# Designing an antibody Fv against SecB

The target is the preprotein translocase subunit SecB from Moorella.

Target sequence, whose residues carry no prefix: MIDKSIESNLIFRGYKVLHLSYKLNQNFKSQKNKSIPLDFKVRTESTVDETNNEITVDLFCNIFEESPEKDNPFHLEVNLRGWFKTNSAVEKNELYRYAEINAPAILFPS

Starting heavy (H:) and light (L:) chains, each numbered sequentially: VH: EVQLQESGPSLVKPSQTLSLTCSVTGDSGPIKYWNWIRKFPGNKLEYMGYIFFDDTTNYNPSLKSRISITRDTSKNQYYLQLNSVTTEDTATYYCARSRPLSDKMYWGQGTTLTVSS VL: DVLMTQTPLSLPVSLGDQASISCRSSQSLVDIFGNTFLEWYLQKPGQSPKLLIYKVSNRASGVPDRFSGSGSGTDFTLKISRVEAEDLGVYYCFQDTHRPPTFGAGTKLELK

Folding the sequences together gives this model.
């Protein structure tokens, strides 16, 4: 018998990469005694369709700014979108909790 | 530098459709939201919705049945339609461009639209 | 929708006064990554809203030191240490952590 836990109430329907850009800095000069701090930014934005019990999550991620004033080894930019559906018995307050917490965590587990 | 300009009629009659255009210059890059925001008499601001760079839209639920946001990328123009207007839709309308990982939103100058018979 | 309750709605001041504006959200504005997308805008007559503070406490480029933002979770404050004539107008808090983004009702900063 399968446990009908919180995960049975949230179904991951799939994802799509909407944008991916990687730009190598071919002029980057590695320095032996100098580490490069990771410049990492991440954000999710969730949209709820209450009528259909559907959740869409956009994940945005940047690594290093594309900046002429900074000598970074590369620039990476990603936009990924995930689709989710909930059980129709889920209350509306819980639907928004799934949208803001559980669904984003599936796309970007930390 | 990105510049946005709203245009359209200054007066619309009740029950008609409000239609506004946002014209954009100096914009580049793919990941962007084109937002519509309005300011009512009395200074209340309301976020209306956006169109995203892949043509997906998101609307404020309070407007869901009446609002449509579209674009023409060949003209760099973004359009707001609001159906079945009433005098309560009288406001100054702004278009604005945002990016998800940027702290700065670029606003148009705004256009005032009055709904009156 | 996240309700943003802003107080006071009108704030009469004399030039040189300290001013304080409160903003409370109906739910936490902290996302799962620890970001808090709470902003403050100033709109002067005849102008579009201008960003003052982003992510609770960071001043936007060109914004004077007399503006400061603070708070966490659901309670946020904008302070002006010494009000100048150019500071008069309507101040809005704005959240962009939750969809749809929402504004506070505004606080009109005006001379007594």
């Amino acid at each position: 018998m399968i446990d009908k836990s919180i995960e049975s109430n949230l179904i991951f329907r799939g994802y799509k990469v909407l944008h991916l850009s990687y730009k190598l800095n071919q002029n980057f000069k590695s320095q032996k005694n100098k580490s490069i701090p990771l410049d990492f930014k991440v954000r999710t934005e969730s949209t709820v369709d209450e009528t259909n019990n559907e959740i869409t999550v956009d994940l945005f991620c940047n690594i290093f700014e594309e900046s002429p004033e900074k000598d970074n080894p590369f620039h990476l930019e990603v936009n990924l979108r995930g689709w989710f559906k909930t059980n129709s018995a889920v209350e509306k307050n819980e639907l928004y909790r799934y949208a803001e917490i559980n669904a984003p965590a599936i796309l970007f587990p930390s | 530098e990105v510049q946005l300009q709203e245009s359209g009629p200054s007066l619309v009659k009740p029950s008609q459709t409000l239609s506004l255009t946002c014209s954009v210059t100096g914009d580049s890059g793919p990941i962007k939201y084109w937002n519509w925001i309005r300011k009512f008499p009395g200074n209340k601001l309301e976020y209306m919705g956006y169109i995203f760079f892949d043509d997906t839209t998101n609307y404020n639920p309070s407007l869901k049945s009446r609002i449509s946001i579209t674009r023409d990328t060949s003209k760099n123009q973004y359009y707001l339609q609001l159906n079945s207007v009433t005098t309560e839709d009288t406001a100054t309308y702004y278009c604005a461009r945002s990016r998800p990982l940027s702290d700065k939103m670029y606003w148009g100058q705004g256009t005032t639209l009055t709904v009156s018979s | 929708d996240v309700l943003m309750t802003q107080t006071p709605l009108s704030l009469p001041v004399s030039l040189g006064d300290q001013a304080s504006i409160s903003c409370r959200s109906s739910q936490s504005l902290v996302d799962i990554f620890g970001n808090t997308f709470l902003e403050w805008y100033l709109q002067k007559p005849g102008q579009s809203p201008k960003l003052l503070i982003y992510k609770v406490s960071n001043r936007a480029s060109g914004v004077p030191d007399r503006f400061s933002g603070s708070g966490s979770g659901t309670d946020f404050t904008l302070k002006i240490s010494r009000v100048e004539a150019e500071d008069l107008g309507v101040y809005y808090c704005f959240q962009d952590t939750h969809r749809p983004p929402t504004f506070g009702a505004g606080t009109k900063l005006e001379l007594k």

All structures and binding outcomes here are computational predictions, and none has been measured.

## The CDR-L1 contacts and their surroundings

The first mutant combines H:N58S, H:L101Y and L:F33I. Initially, H:N58 hydrogen-bonds to T47, H:L101 rests against K41, V42, F60, C61 and N62, and L:F33 covers V42, R43, T44 and F108. With these edits, predicted binding appears diminished, so the starting design remains the current lead. Serine loses T47, isoleucine loses T44, and tyrosine bonds to E77 but leaves K41, V42 and C61. Poorer packing may be responsible, though no edit is isolated.

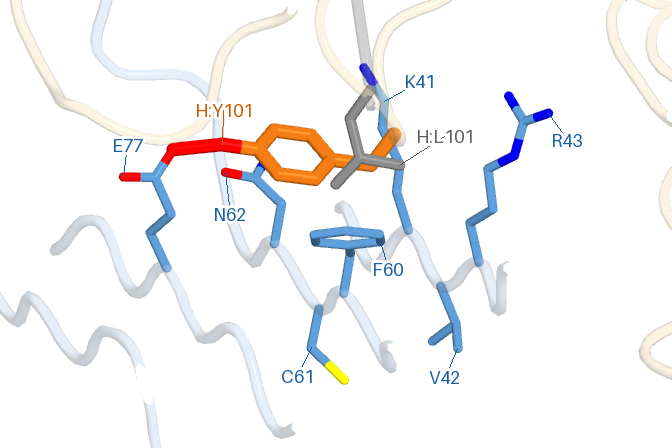
H:L101Y near K41, F60, N62 and E77, with the old side chain gray, the new one orange and target residues blue. Each close-up shows one of several predicted models, with close polar atoms joined by dashes; some don't hold up in repeat predictions, and the text doesn't count them.

Next, L:F33Y changes the same ring, while L:T97E replaces a threonine that only grazes E100. Given this pair, the model expects improved binding, and both edits enter the current lead. Tyrosine packs against V42, T44, F108 and S110 and hydrogen-bonds to the backbone of P104 and F108. Glutamate merely brushes R43, so the added hydroxyl is the likelier contributor.

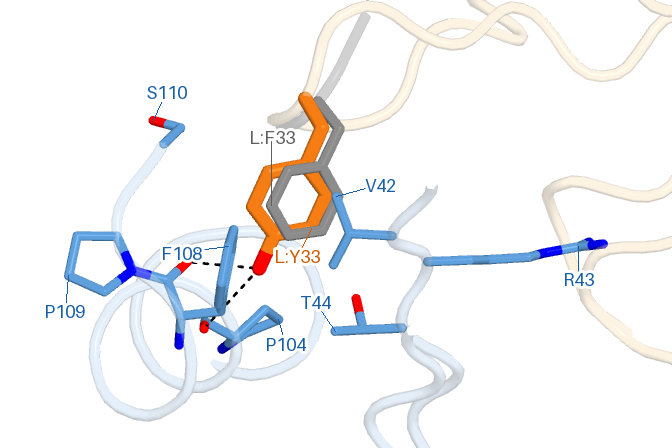
L:F33Y among V42, T44, P104, F108 and S110.

H:Y33H replaces a tyrosine that both packs against and hydrogen-bonds to E45. Relative to the current lead, the predicted outcome is a gain, and the edit is kept. Histidine preserves the hydrogen bond. Elsewhere, H:F52 gains contact with N79 and H:T56 bonds to R81, while L:R99 loses a bond to T47. The smaller ring may let the heavy chain settle more favorably.

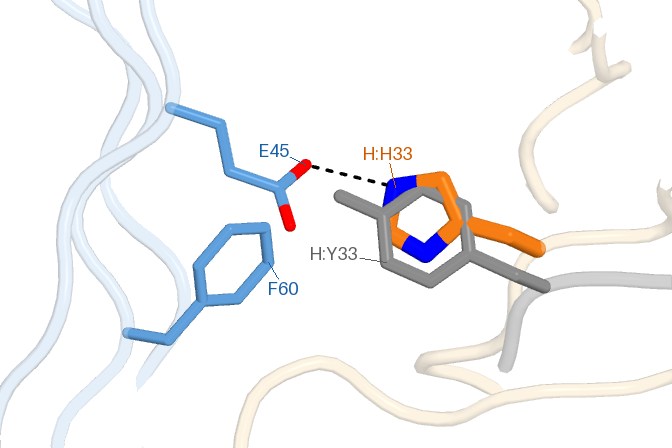
H:Y33H beside E45 and F60.

L:I32S alters an isoleucine lying against the helical residues I101, P104 and A105. The edit is predicted to compromise affinity and is discarded. Serine only skims E100 and S110, and neighboring L:Y33 loses its bond to P104. This nonpolar patch probably needs a larger, hydrophobic partner.

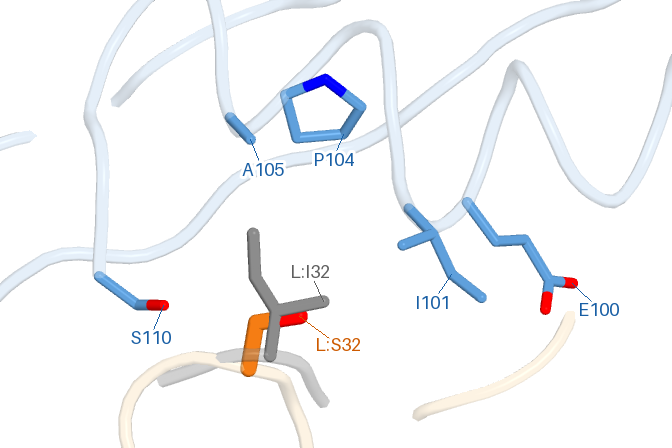
L:I32S beside I101, P104 and A105.

L:I32P and L:Y33S together replace that isoleucine and the tyrosine bridging V42, T44 and F108. Compared with the current lead, this mutant is predicted to bind far worse. Proline retains only P104, serine scarcely reaches V42, and the bonds from L:N35 to the V42 backbone and H:T56 to R81 disappear. Shrinking both side chains probably strips away much of this loop's packing.

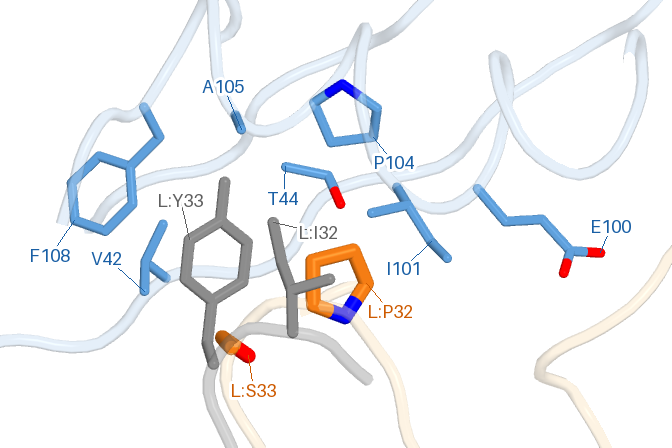
L:I32P and L:Y33S near V42, I101, P104 and F108.

## The strand surface around R43 and F60

Another mutant carries H:F52L, H:N58D and H:P100L. In the current lead, H:F52 contacts F60 and N79, H:N58 bonds to T47, and H:P100 lies against F60 with a backbone hydrogen bond to R43. The mutant's computed affinity is much lower. No reliable binding arrangement emerges, so contacts cannot explain the loss, although removing proline could loosen CDR-H3.

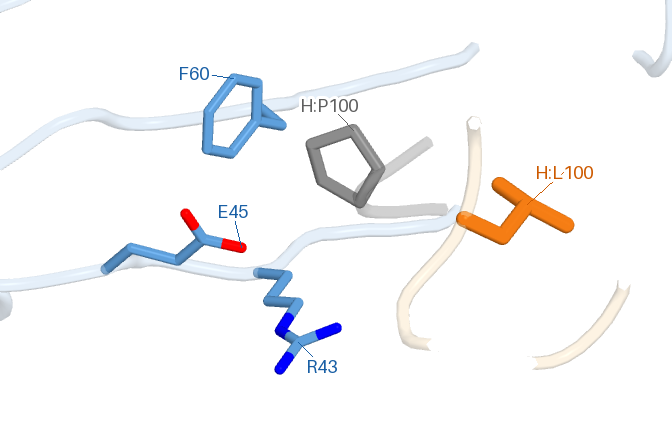
H:P100L near R43, E45 and F60, with the mutant laid onto the earlier design's pose.

H:D54Q and L:F37E replace an aspartate salt-bridged to R81 and a phenylalanine resting on R43. In their presence, modelled binding appears weaker, and neither is kept. Glutamine only brushes L18, while glutamate forms a salt bridge with R43. H:Y50 gains a bond to E45, but H:P100 loses its bond to R43. The new polar contacts apparently fail to repay those surrendered.

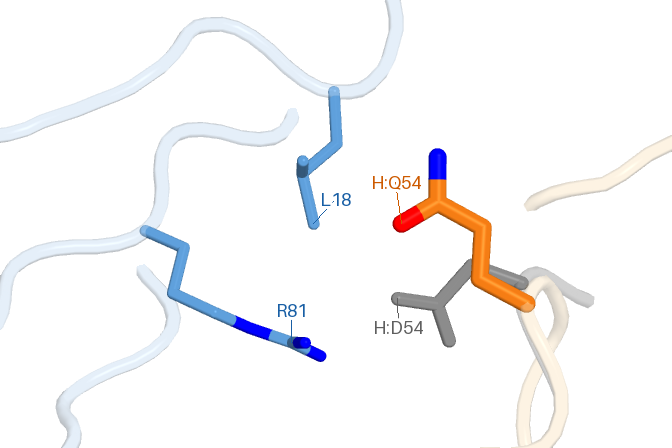
H:D54Q near L18 and R81.

H:L101K and L:Y33I change the leucine nestled between K41, R43 and F60 and the tyrosine bonded to the P104 and F108 backbone. Given these edits, the model expects greatly diminished binding. It cannot place the mutant with confidence. Lysine could be repelled by K41 and R43, and isoleucine lacks both ring and hydroxyl, but their effects cannot be separated.

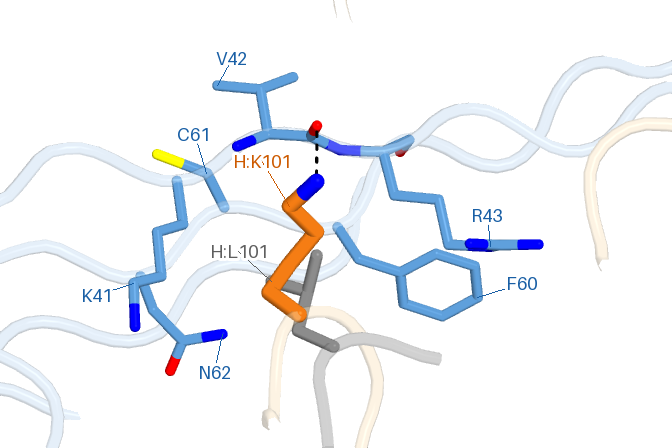
H:L101K near K41, R43, F60 and N62.

## CDR-H2, CDR-L3 and the intervening contacts

H:F53W, H:N58F and L:E97T replace, respectively, a ring touching L18, the asparagine bonded to T47 and a glutamate without a lasting contact. Against the current lead, the predicted result is a gain, and all three are carried forward. Tryptophan covers L18 and H19 and hydrogen-bonds to N79. H:F58 finds no stable partner, and the restored L:T97 grazes E100. Meanwhile, L:R99 gains bonds to T47 and the S46 backbone, and H:L101 loses V42. Tryptophan's broad ring and NH donor offer a plausible explanation, though it is not tested alone.

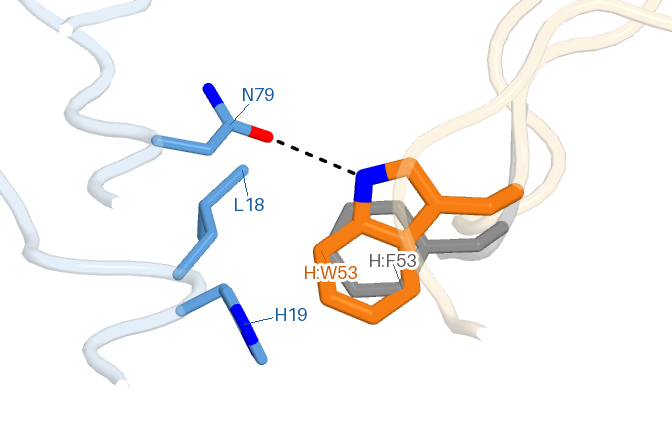
H:F53W beside L18, H19 and N79.

L:F37Y and L:R99L alter the ring on R43 and the arginine that salt-bridges E45 and bonds to S46 and T47. The pair is predicted to leave affinity about unchanged and is not adopted. Tyrosine still rests on R43, while leucine packs against E45. H:Y50 now packs against and bonds to E45, perhaps compensating for the missing arginine.

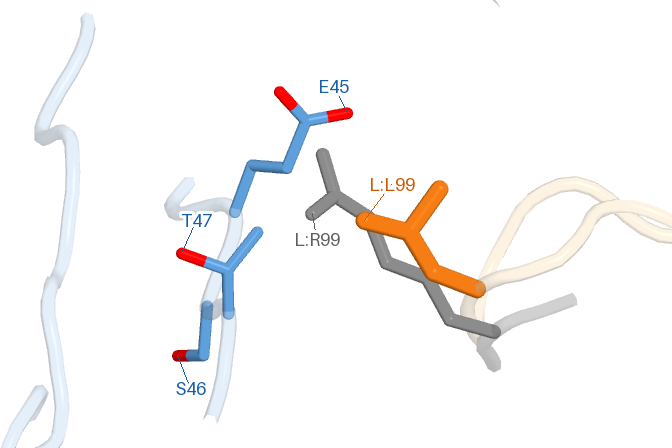
L:R99L beside E45, S46 and T47.

H:Y50T, H:P100F and L:H98Q replace a tyrosine grazing E45, the proline against F60 and a histidine hydrogen-bonded to E100. The prediction is far worse binding than the current lead's. No dependable pose is found, leaving the cause uncertain. Phenylalanine may fit poorly where compact proline sits.

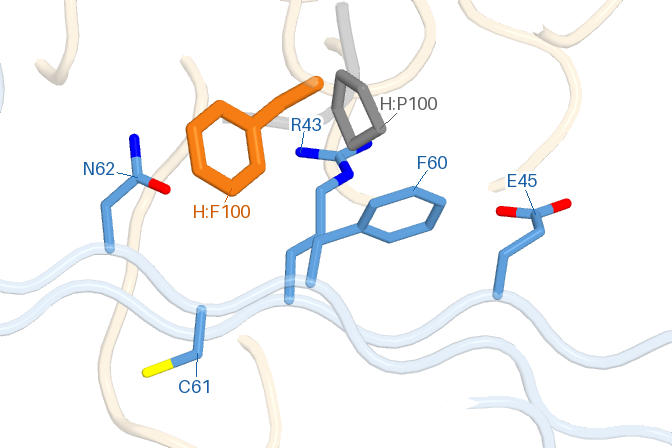
H:P100F near R43, E45, F60 and N62.

H:H33K, H:P100K and L:T97Y change the histidine bonded to E45, the same proline and the threonine beside E100. Predicted affinity again falls far below the current lead's, with no trustworthy pose to inspect. Both lysines would lie near R43, which may be unfavorable. However, leucine, phenylalanine and lysine at H:100 all accompany large losses, suggesting a role for proline's rigidity, though other edits are always present.

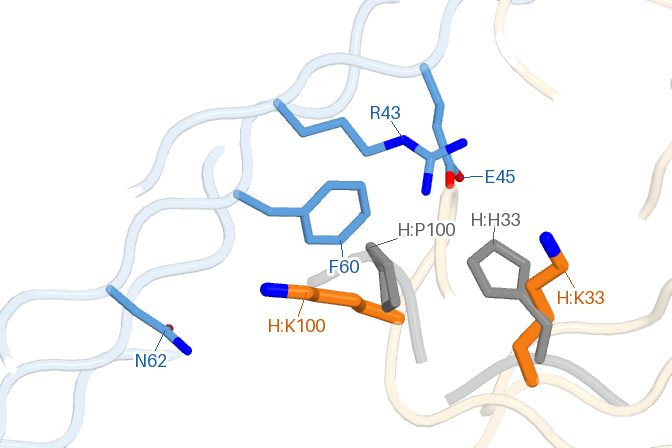
H:P100K and H:H33K near R43, E45 and F60, with the mutant laid onto the earlier design's pose.

H:P30T and H:T56K replace a proline touching H19 and a threonine hydrogen-bonded to R81. With both present, modelled binding appears essentially unaffected, and the current lead stays. H:T30 still touches H19. Lysine bonds to T47 and salt-bridges D58, but also lies against positively charged R81, so attraction and repulsion may cancel.

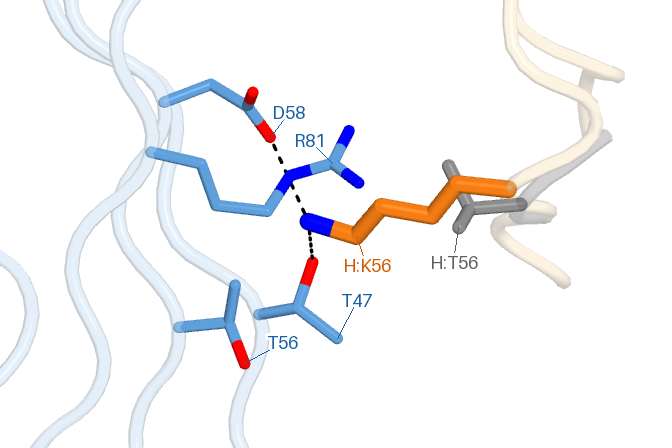
H:T56K among target residues T47, D58 and R81.

## Contacts near the helix and F108

H:L101T and L:Y33F alter the leucine spanning K41, R43, F60, C61 and N62 and the tyrosine bonded to P104 and F108. Given this pair, the model expects diminished binding, and both are dropped. Threonine reaches only F60 and N62. Phenylalanine keeps V42, T44 and F108 but loses S110 and the backbone bonds. Reduced packing and the missing hydroxyl could each contribute.

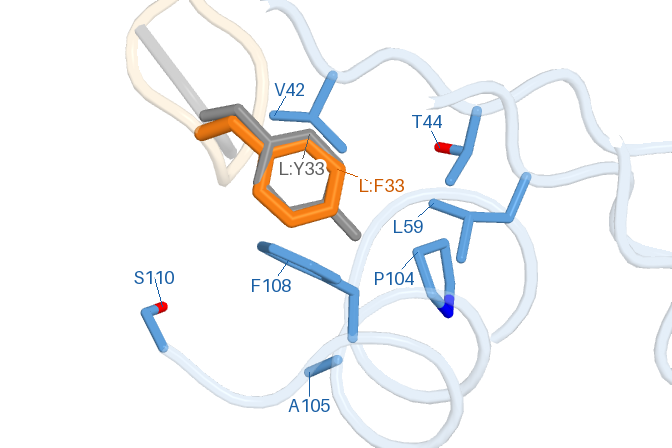
L:Y33F among V42, T44, P104, F108 and S110.

L:Y33D alone replaces that tyrosine, which also covers V42, T44, F108 and S110. Compared with the current lead, the predicted outcome is a large loss. Aspartate hydrogen-bonds to T44 and its backbone but gives up the ring's packing, and L:I32 loses A105, although H:L101 regains V42. A small charged group seems ill suited to this largely nonpolar site.

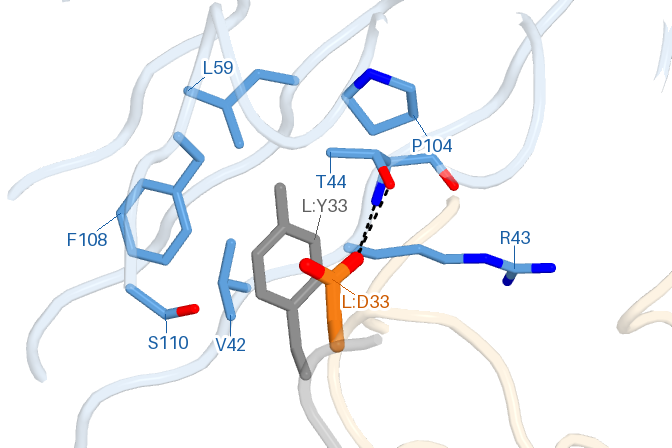
L:Y33D near V42, T44, P104 and F108.

H:M105Q and L:H98F replace a methionine with no persistent target contact and the histidine bonded to E100. These edits are predicted to leave affinity roughly as it is, and they are not retained. Glutamine also finds no partner, phenylalanine packs against E100, and H:R99 gains a salt bridge with E77. The histidine's hydrogen bond therefore seems replaceable in this setting.

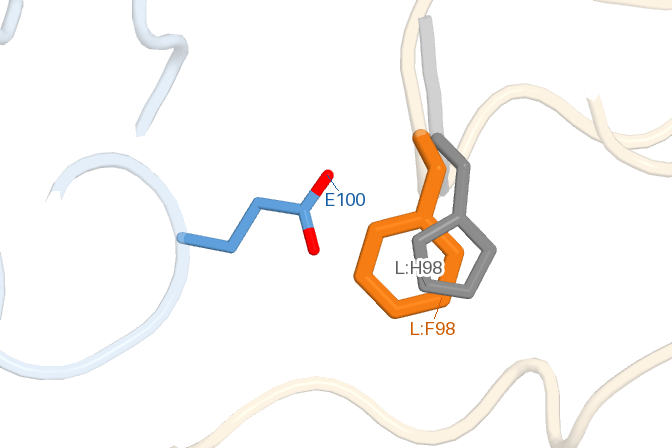
L:H98F beside E100.

## What the predictions favor

The best design carries H:Y33H, H:F53W, H:N58F and L:F33Y. It is predicted to bind far better than the starting Fv, with a confidently modelled interface.

Final sequences: VH: EVQLQESGPSLVKPSQTLSLTCSVTGDSGPIKHWNWIRKFPGNKLEYMGYIFWDDTTFYNPSLKSRISITRDTSKNQYYLQLNSVTTEDTATYYCARSRPLSDKMYWGQGTTLTVSS VL: DVLMTQTPLSLPVSLGDQASISCRSSQSLVDIYGNTFLEWYLQKPGQSPKLLIYKVSNRASGVPDRFSGSGSGTDFTLKISRVEAEDLGVYYCFQDTHRPPTFGAGTKLELK

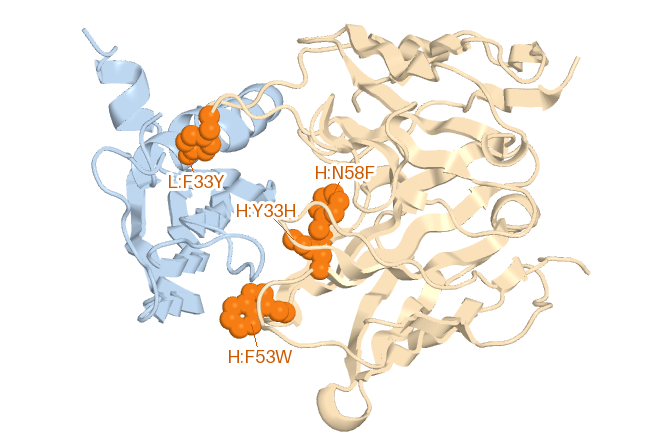
The whole final complex, with the target pale blue, the binder pale orange and side chains that differ from the start as orange spheres.

The predictions favor well-fitted nonpolar surfaces supported by hydrogen bonds. The clearest preferences, each backed by a single edit, are for hydrophobic isoleucine at L:32 against I101, P104 and A105, tyrosine at L:33 to cover V42, T44 and F108 while bonding to the backbone, and histidine over tyrosine at H:33 opposite E45.

Combined edits suggest keeping proline at H:100 and leucine at H:101 around R43 and F60, tryptophan at H:53 across L18, H19 and N79, aspartate at H:54 opposite R81, and an aromatic ring at L:37. H:I31 and H:F52 also cover F60, and L:D96 pairs with R43, but their individual importance is untested. H:30, H:56, L:98 and L:99 appear more tolerant, and the hydrogen bond from H:58 seems dispensable.

The predictions disfavor small polar residues at L:32 and L:33, as well as combinations that replace H:P100 or H:L101. A new hydrogen bond or salt bridge is no assurance of better predicted binding when it comes at the cost of existing packing.